# A nanobody meets D,D-heptose 1,7-bisphosphate phosphatase

The starting design is a 126-residue nanobody that rests all three of its binding loops, the CDRs, against the C-terminal portion of a bacterial D,D-heptose 1,7-bisphosphate phosphatase.

The target sequence: MRACVFLDRDGVLNRNVLRDGRQNAPRRLEDYRLLPGVQKAVERLKQAGFAIVVVTNQPDIGNRAVDPAIANAMNERLRSKINPDAIEMCPHTRADGCTCRKPKPGMLLTAAKRLGIDLERSFMVGDRFTDIGAGQAAGCFSILLGDGYGEAAVATPDARAANLPKAVDLILNMQAKPK

The starting nanobody: QVQLVESGGGPVEAGGSLRLSCAASGRISDNFWMAWFRQAPGKEREFLSVLSIRRGFTSIADSVKGRFTMSRDPAKITVYLQMNGLKPEDTAVYYCAAANRVITDTPSREPTYSDWGQGTQVTVSS

Here is the predicted structure of the unmutated complex.
Amino acid sequence: MRACVFLDRDGVLNRNVLRDGRQNAPRRLEDYRLLPGVQKAVERLKQAGFAIVVVTNQPDIGNRAVDPAIANAMNERLRSKINPDAIEMCPHTRADGCTCRKPKPGMLLTAAKRLGIDLERSFMVGDRFTDIGAGQAAGCFSILLGDGYGEAAVATPDARAANLPKAVDLILNMQAKPK
Amino acid sequence: QVQLVESGGGPVEAGGSLRLSCAASGRISDNFWMAWFRQAPGKEREFLSVLSIRRGFTSIADSVKGRFTMSRDPAKITVYLQMNGLKPEDTAVYYCAAANRVITDTPSREPTYSDWGQGTQVTVSS
Repeated sequence: MRACVFLDRDGVLNRNVLRDGRQNAPRRLEDYRLLPGVQKAVERLKQAGFAIVVVTNQPDIGNRAVDPAIANAMNERLRSKINPDAIEMCPHTRADGCTCRKPKPGMLLTAAKRLGIDLERSFMVGDRFTDIGAGQAAGCFSILLGDGYGEAAVATPDARAANLPKAVDLILNMQAKPK
Repeated sequence: QVQLVESGGGPVEAGGSLRLSCAASGRISDNFWMAWFRQAPGKEREFLSVLSIRRGFTSIADSVKGRFTMSRDPAKITVYLQMNGLKPEDTAVYYCAAANRVITDTPSREPTYSDWGQGTQVTVSS
């Protein structure tokens, strides 16, 4: 029924932290910082009628590297800033074999069923190729922010953008095929 | 390399309609985009619309939204520009363009597209 923009959290909405030379999710609430322009970017999408759903892998929970209460506090801060229609969080490690961890589409499919989302008219925006994989497996138009950090390209994005505001420019100039 | 052949241009009276087509041939990848631009005499080339062939997503410039519609033939690598409510200021050479890659620029910028047709003239008389 309704088109949605699915948004990764870390590296799309909030800054990553550099840990051991790699881009990672923040583990402390004081390290949780929104990226420039993301609040306005999300508001532009809402004004255009899109549902907004955040989809995030948080394996630090499953690895016991972050307290679930701290992870939830980050999500509550995000909710207060952008007021999404849903936040879907996967706490699992790769070894857990769940259906929700990106690049599997489980979080997108769950939100789409609950919220009445038309996935073929929807977008997935992420900073990693696993976001692209999840979006494509769900049937969404996929947008990669940046270059994927040199990680293996498990899927080819439909488009790239430098940041979320630029991805929103692209989204707002596009529409799904009529049907 | 991709070859593009436009057709459907010509004279038309103000208020009239015209349908342009562009057929693509050559090596076509999964990330294949086709676009329409136009260039009026003495003006810079203007973006009109773009379509993702595989995904079917389209974008259309605000200046022609509501009057122009881009579509595709699902059986062929062919796109159309349906132009309604034509005005004398729509007089231009209309170009088909293609990008056979993941786009990284906004679709409205000429460098996004590596392949261009020769253009077809549209002349709108009052």

Residues are numbered sequentially along each chain, not by an antibody scheme. Trp33 in CDR1 and Phe57 in CDR2 both lie against the target's Phe141 and Met174. To either side, the nanobody makes hydrogen bonds between backbones, from Thr58 to target Gln175 and from Ile103 in CDR3 to target Arg160.

All structures here, and all verdicts on whether binding improves, weakens or holds, come from computation rather than measurement. Each variant is built on the best design so far, called the reference, and compared with it.

## CDR2 and the patch around target Phe141

What happens with Phe57→Ile, which replaces a ring nestled among the target's Arg121, Phe123, Phe141, Met174, Gln175 and Ala176? The mutation is predicted to be strongly deleterious. The nanobody can no longer be placed reliably on the target, which suggests that hydrophobicity alone cannot substitute for a flat aromatic ring.

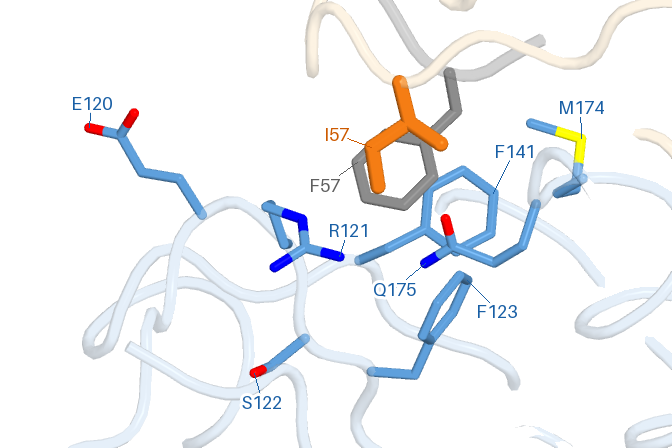
Phe57→Ile, with the old side chain in gray, the new one in orange, and target residues including Phe123, Phe141 and Met174 in blue. Dashes in these pictures mark polar contacts in a single prediction; the text counts only contacts that most of the models share.

How does Phe57→Gln fare in the same largely nonpolar patch? It too is predicted to be strongly deleterious. No dependable binding position emerges, and a flexible, polar amide is probably a poor partner for the target's rings and methionine.

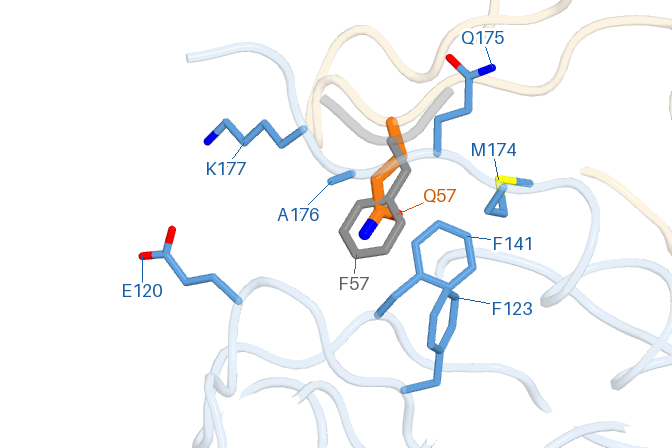
Phe57→Gln beside target Phe123, Phe141 and Met174.

The nanobody's Arg55 leans on target Phe141 and Asp158, forming a salt bridge with the latter. What does Arg55→Leu do? The prediction is neutral, and the reference keeps its arginine. Leucine retains only the Phe141 contact, so nonpolar packing may count for as much here as the charge pair.

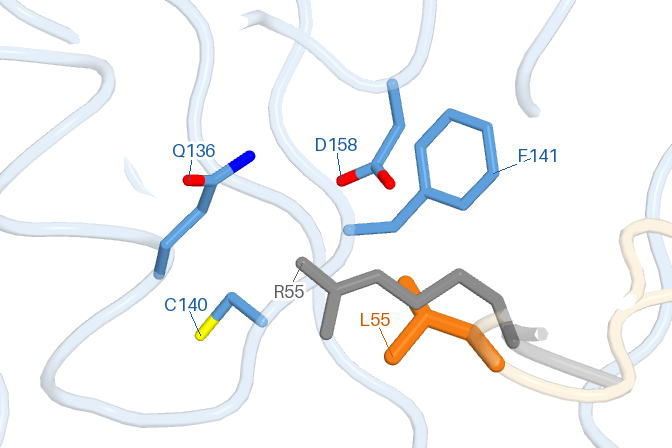
Arg55→Leu with target Gln136, Cys140, Phe141 and Asp158.

Does Thr58→Lys matter, given that this threonine binds target Gln175 through its backbone? The predicted effect is severely deleterious. With no trustworthy model of the complex the cause is uncertain, but the branched threonine may support a loop shape that lysine does not.

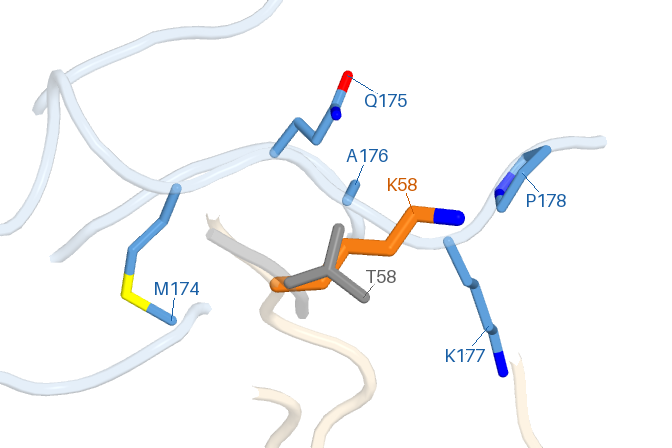
Thr58→Lys, with the variant laid onto the earlier design's pose, near target Met174 through Pro178.

Gly56 in CDR2 only grazes target Gln175 and Lys177. What comes of Gly56→Trp? This variant is predicted to be deleterious. Tryptophan lies against Lys177 and gains a backbone hydrogen bond to it, while the nanobody's Pro107 loses contact with target Leu170. The added bulk may shift how the nanobody sits, at a cost the new contacts do not repay.

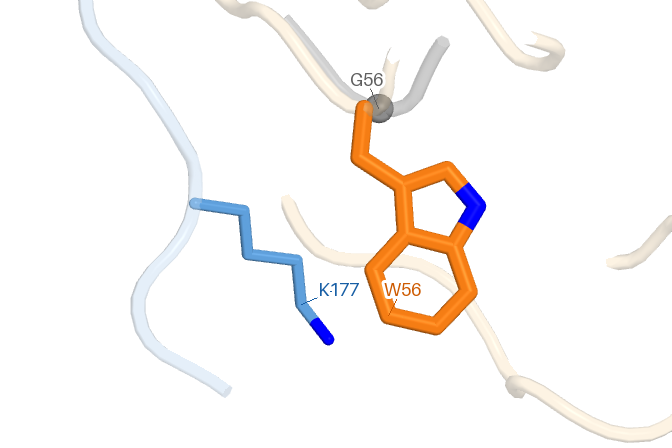
Gly56→Trp next to target Lys177.

What about Phe57→Thr, which puts a small side chain where the ring meets target Phe123, Phe141 and Met174? A strongly deleterious result is predicted. The binding position is again uncertain, and threonine is likely too short and polar to cover the patch.

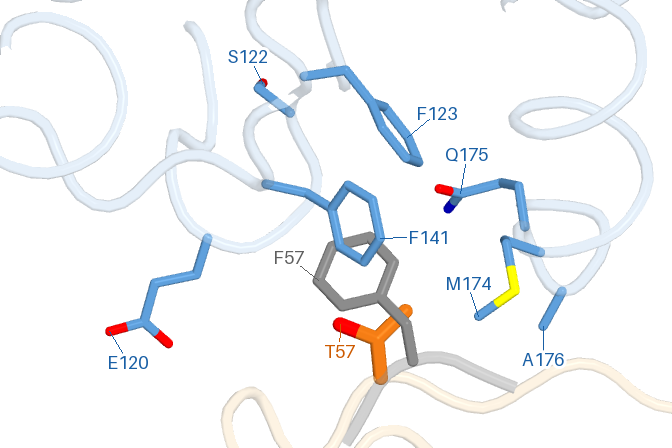
Phe57→Thr among target residues including Phe123, Phe141 and Met174.

And Phe57→Tyr, which offers those same target residues a ring with a hydroxyl added? This is also predicted to be strongly deleterious, leaving the starting design as the reference. The complex cannot be modelled with confidence, perhaps because the site has little tolerance for a polar group at the ring's tip.

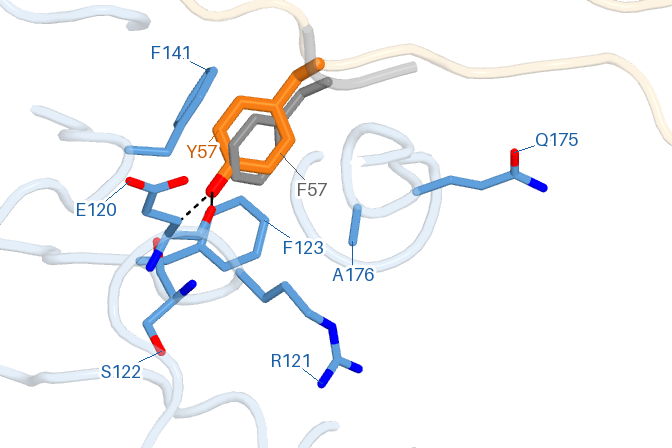
Phe57→Tyr with target Glu120 through Phe123, Phe141, Gln175 and Ala176.

## The flanks in CDR1 and CDR2

The nanobody's Asn31 brushes target Thr156, Pro157 and Asp158. Does Asn31→Ser change anything? It is predicted to be beneficial, and the variant becomes the reference. Serine touches the same residues just as lightly, and the nanobody's Pro107 leaves target Leu170, so the contacts do not explain the gain.

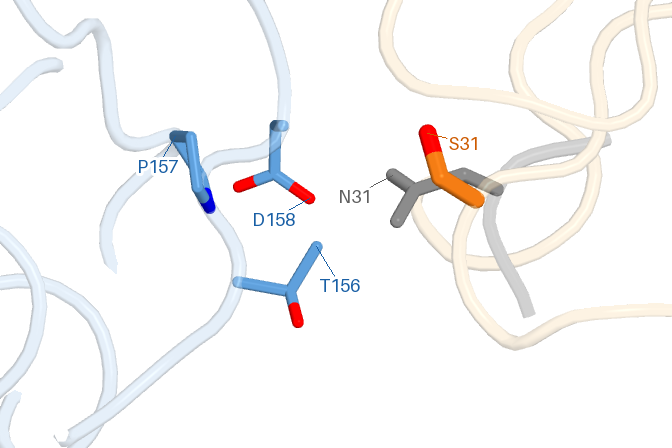
Asn31→Ser opposite target Thr156, Pro157 and Asp158.

In this reference, Ser59 makes only glancing contact with target Asn173 and Met174. How does Ser59→Gln compare? The prediction is beneficial, so Gln59 is carried forward with Ser31. Glutamine settles against Asn173, its extra length probably spanning a gap that serine leaves open.

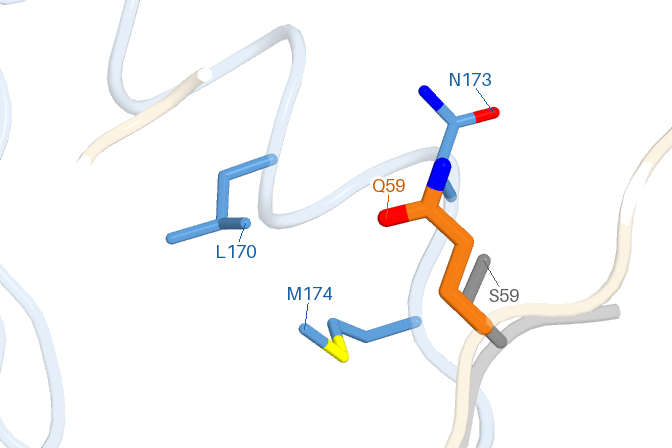
Ser59→Gln near target Leu170, Asn173 and Met174.

## Along the target's backbone

Val102 in CDR3 sits against target Pro157, Ala159 and Arg160. What does one more carbon do, in Val102→Ile? It is predicted to be strongly deleterious. Isoleucine keeps those contacts and reaches target Thr156, but the nanobody's Trp33 loses a hydrogen bond to the backbone of target Asp158. The larger side chain may wedge the surfaces apart.

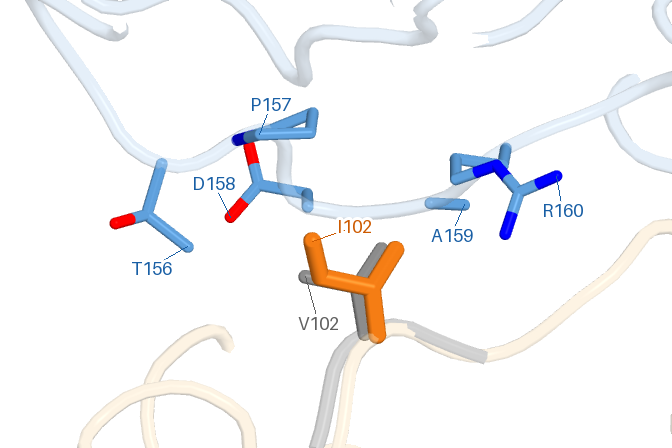
Val102→Ile against target Thr156 through Arg160.

What follows from Thr58→Ala, which trims the CDR2 residue whose backbone pairs with target Gln175? The mutation is predicted to be deleterious. The hydrogen bond survives, so no lost contact accounts for the result. As with lysine, the loop may miss threonine's preference for an extended backbone.

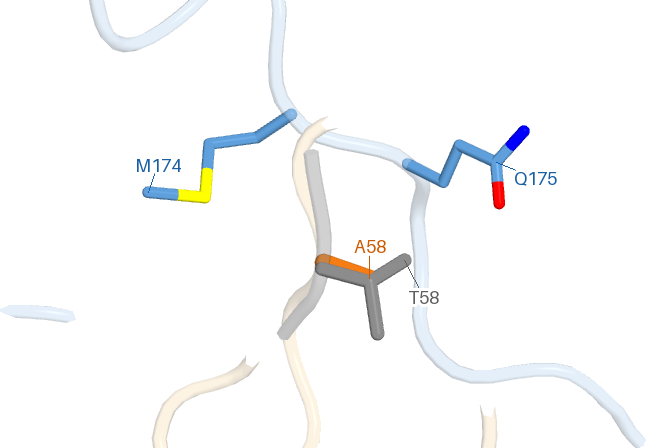
Thr58→Ala beside target Met174 and Gln175.

The nanobody's Ile103 pairs its backbone with that of target Arg160. How does Ile103→Lys turn out? The prediction is strongly deleterious. Lysine loses the bond and scarcely reaches Arg160, while in the same loop Val102 loses its packing and Arg101 comes close to that target arginine. Repulsion among positive charges plausibly pushes CDR3 away.

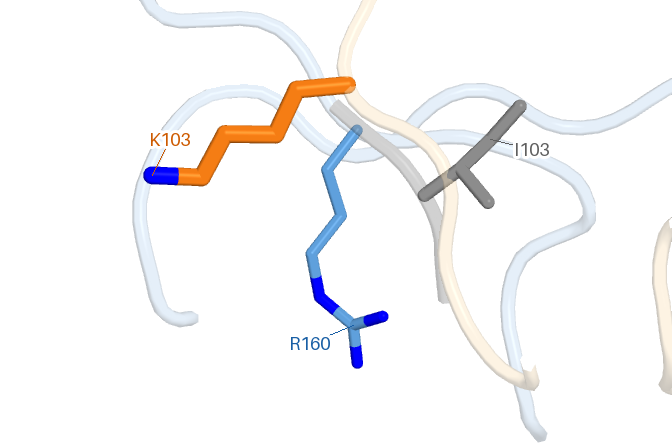
Ile103→Lys near target Arg160, with the old binder laid onto the new pose.

What if Val102→Pro puts a ring where valine meets target Pro157, Ala159 and Arg160? This is predicted to be strongly beneficial, and Pro102 joins Ser31 and Gln59 in the reference.

Proline touches the same target residues as isoleucine did, Thr156 included, but its neighbors respond differently. The nanobody's Ser31 gains hydrogen bonds to the backbone of target Pro157 and Asp158, and its Ile103 gains a backbone bond to Asp158. In exchange, the nanobody gives up Arg55's salt bridge to target Asp158 and Asp105's backbone bond to target Arg160. Compact, rigid proline probably holds CDR3 in a shape that lets it and CDR1 sit closer to the target.

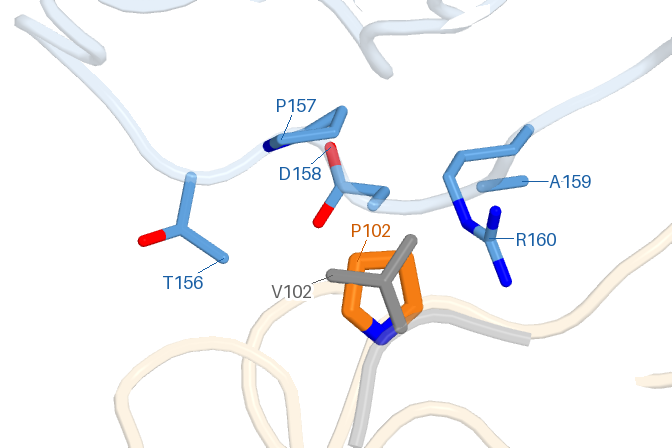
Val102→Pro against target Thr156 through Arg160.

The nanobody's Ile103 now bonds to the backbone of target Asp158 and Arg160 and rests on Ala159. What does a negative charge bring, with Ile103→Asp? The predicted outcome is strongly deleterious. Aspartate makes no lasting contact, Ser31 in CDR1 loses its hydrogen bonds, and the nanobody's Pro107 replaces Asp105 against target Leu170. Since both charges fare badly, a branched hydrophobic residue may be what keeps this backbone aligned.

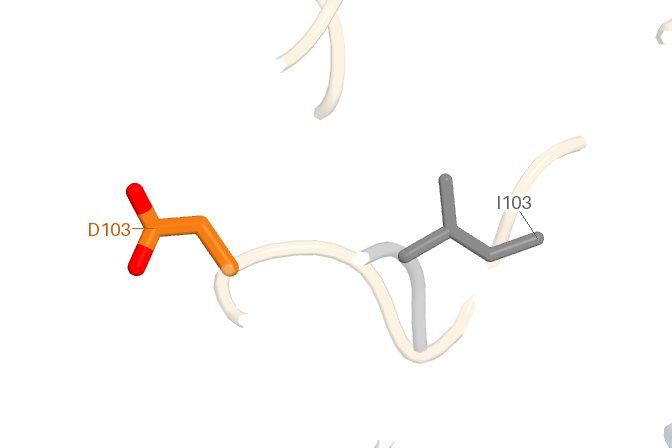
Ile103→Asp, with the old binder laid onto the new pose and no target residue close enough to draw.

How does Pro102→Leu play out, where proline touches target Thr156, Pro157, Ala159 and Arg160? It is predicted to be highly deleterious. Leucine misses Thr156, and the nanobody loses Ile103's bond to target Asp158. Its Asp105 moves from target Leu170 to Ala161 and bonds to Arg160 again, and its Arg55 salt bridge returns. This partial reversal supports the idea that the position needs a compact, constrained residue.

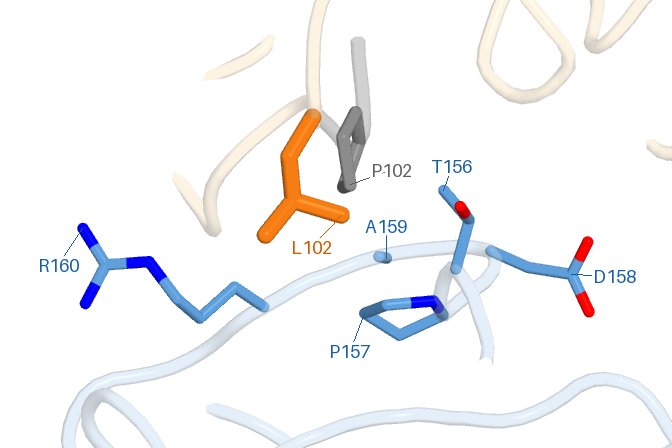
Pro102→Leu alongside target Thr156 through Arg160.

## The rim and the center

Arg101 in CDR3 has no consistent partner on the target. Does Arg101→Ser make a difference? The mutation is predicted to be neutral and is not kept. Serine also stays clear of the target, suggesting that this side chain contributes little.

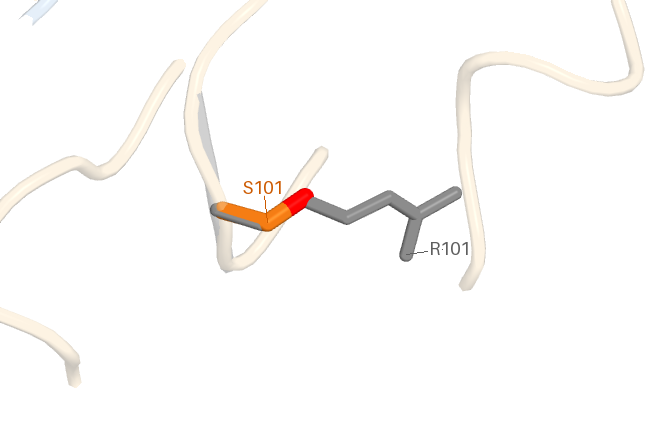
Arg101→Ser, with no target residue near enough to show.

What about Asp30→Ser, where CDR1 skims target Thr156? Here the prediction is deleterious. Serine makes the same faint contact and the nanobody's Arg55 regains its salt bridge to target Asp158, so the contacts offer no clear cause.

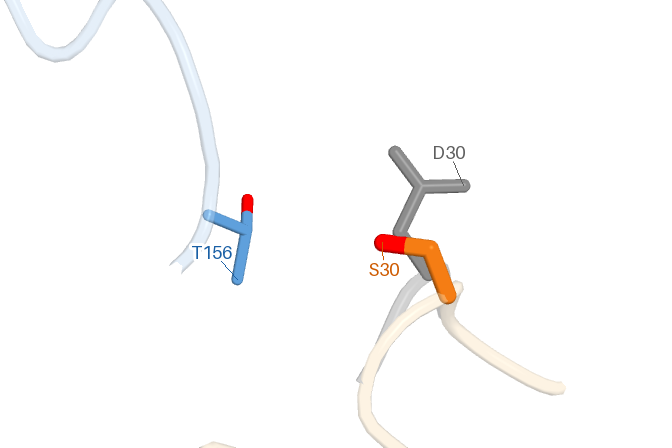
Asp30→Ser next to target Thr156.

How does Phe57→Tyr fare in the current reference, where the ring meets target Arg121, Phe123, Phe141, Met174 and Ala176? It is again predicted to be strongly deleterious. Tyrosine hydrogen-bonds to the backbone of target Glu120 but loses Arg121 and Ala176, and the nanobody's Asp105 leaves target Leu170. Accommodating the hydroxyl probably draws the ring out of its preferred position.

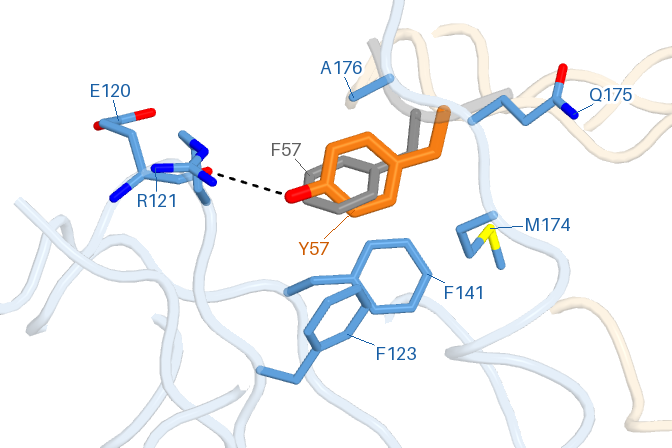
Phe57→Tyr among target residues including Glu120, Phe123, Phe141 and Met174.

## The whole interface

The best design carries Asn31→Ser, Ser59→Gln and Val102→Pro. It is predicted to be a large improvement on the start, and its interface is modelled with confidence.

Its sequence: QVQLVESGGGPVEAGGSLRLSCAASGRISDSFWMAWFRQAPGKEREFLSVLSIRRGFTQIADSVKGRFTMSRDPAKITVYLQMNGLKPEDTAVYYCAAANRPITDTPSREPTYSDWGQGTQVTVSS

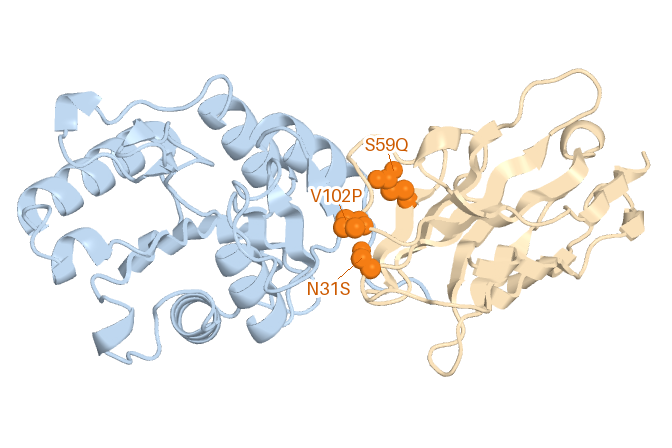
The final complex, with the target in pale blue, the nanobody in pale orange and the side chains that differ from the start as orange spheres.

The predictions favor an aromatic center, with the nanobody's Trp33 and Phe57 on target Phe141 and Met174. Position 57 prefers phenylalanine to every alternative tried, even tyrosine. Beside it, threonine suits position 58, which pairs with the backbone of target Gln175, and the longer polar glutamine suits position 59, facing target Asn173.

They also favor a close fit along target Thr156 through Arg160. On the nanobody, that means a small hydrogen-bonding serine at 31, rigid proline at 102 and hydrophobic isoleucine at 103, with Asp30 retained. In the final model, the nanobody's Arg54 supplies the salt bridge to target Asp158, and its Asp105 rests on target Lys166 and Leu170.

Nanobody positions 55 and 101 each tolerate the replacement tried. The predictions argue against great bulk at 56, longer aliphatic chains at 102 and either charge at 103. They also caution against judging a mutation by the contact it adds, since the rest of the interface may lose more in return.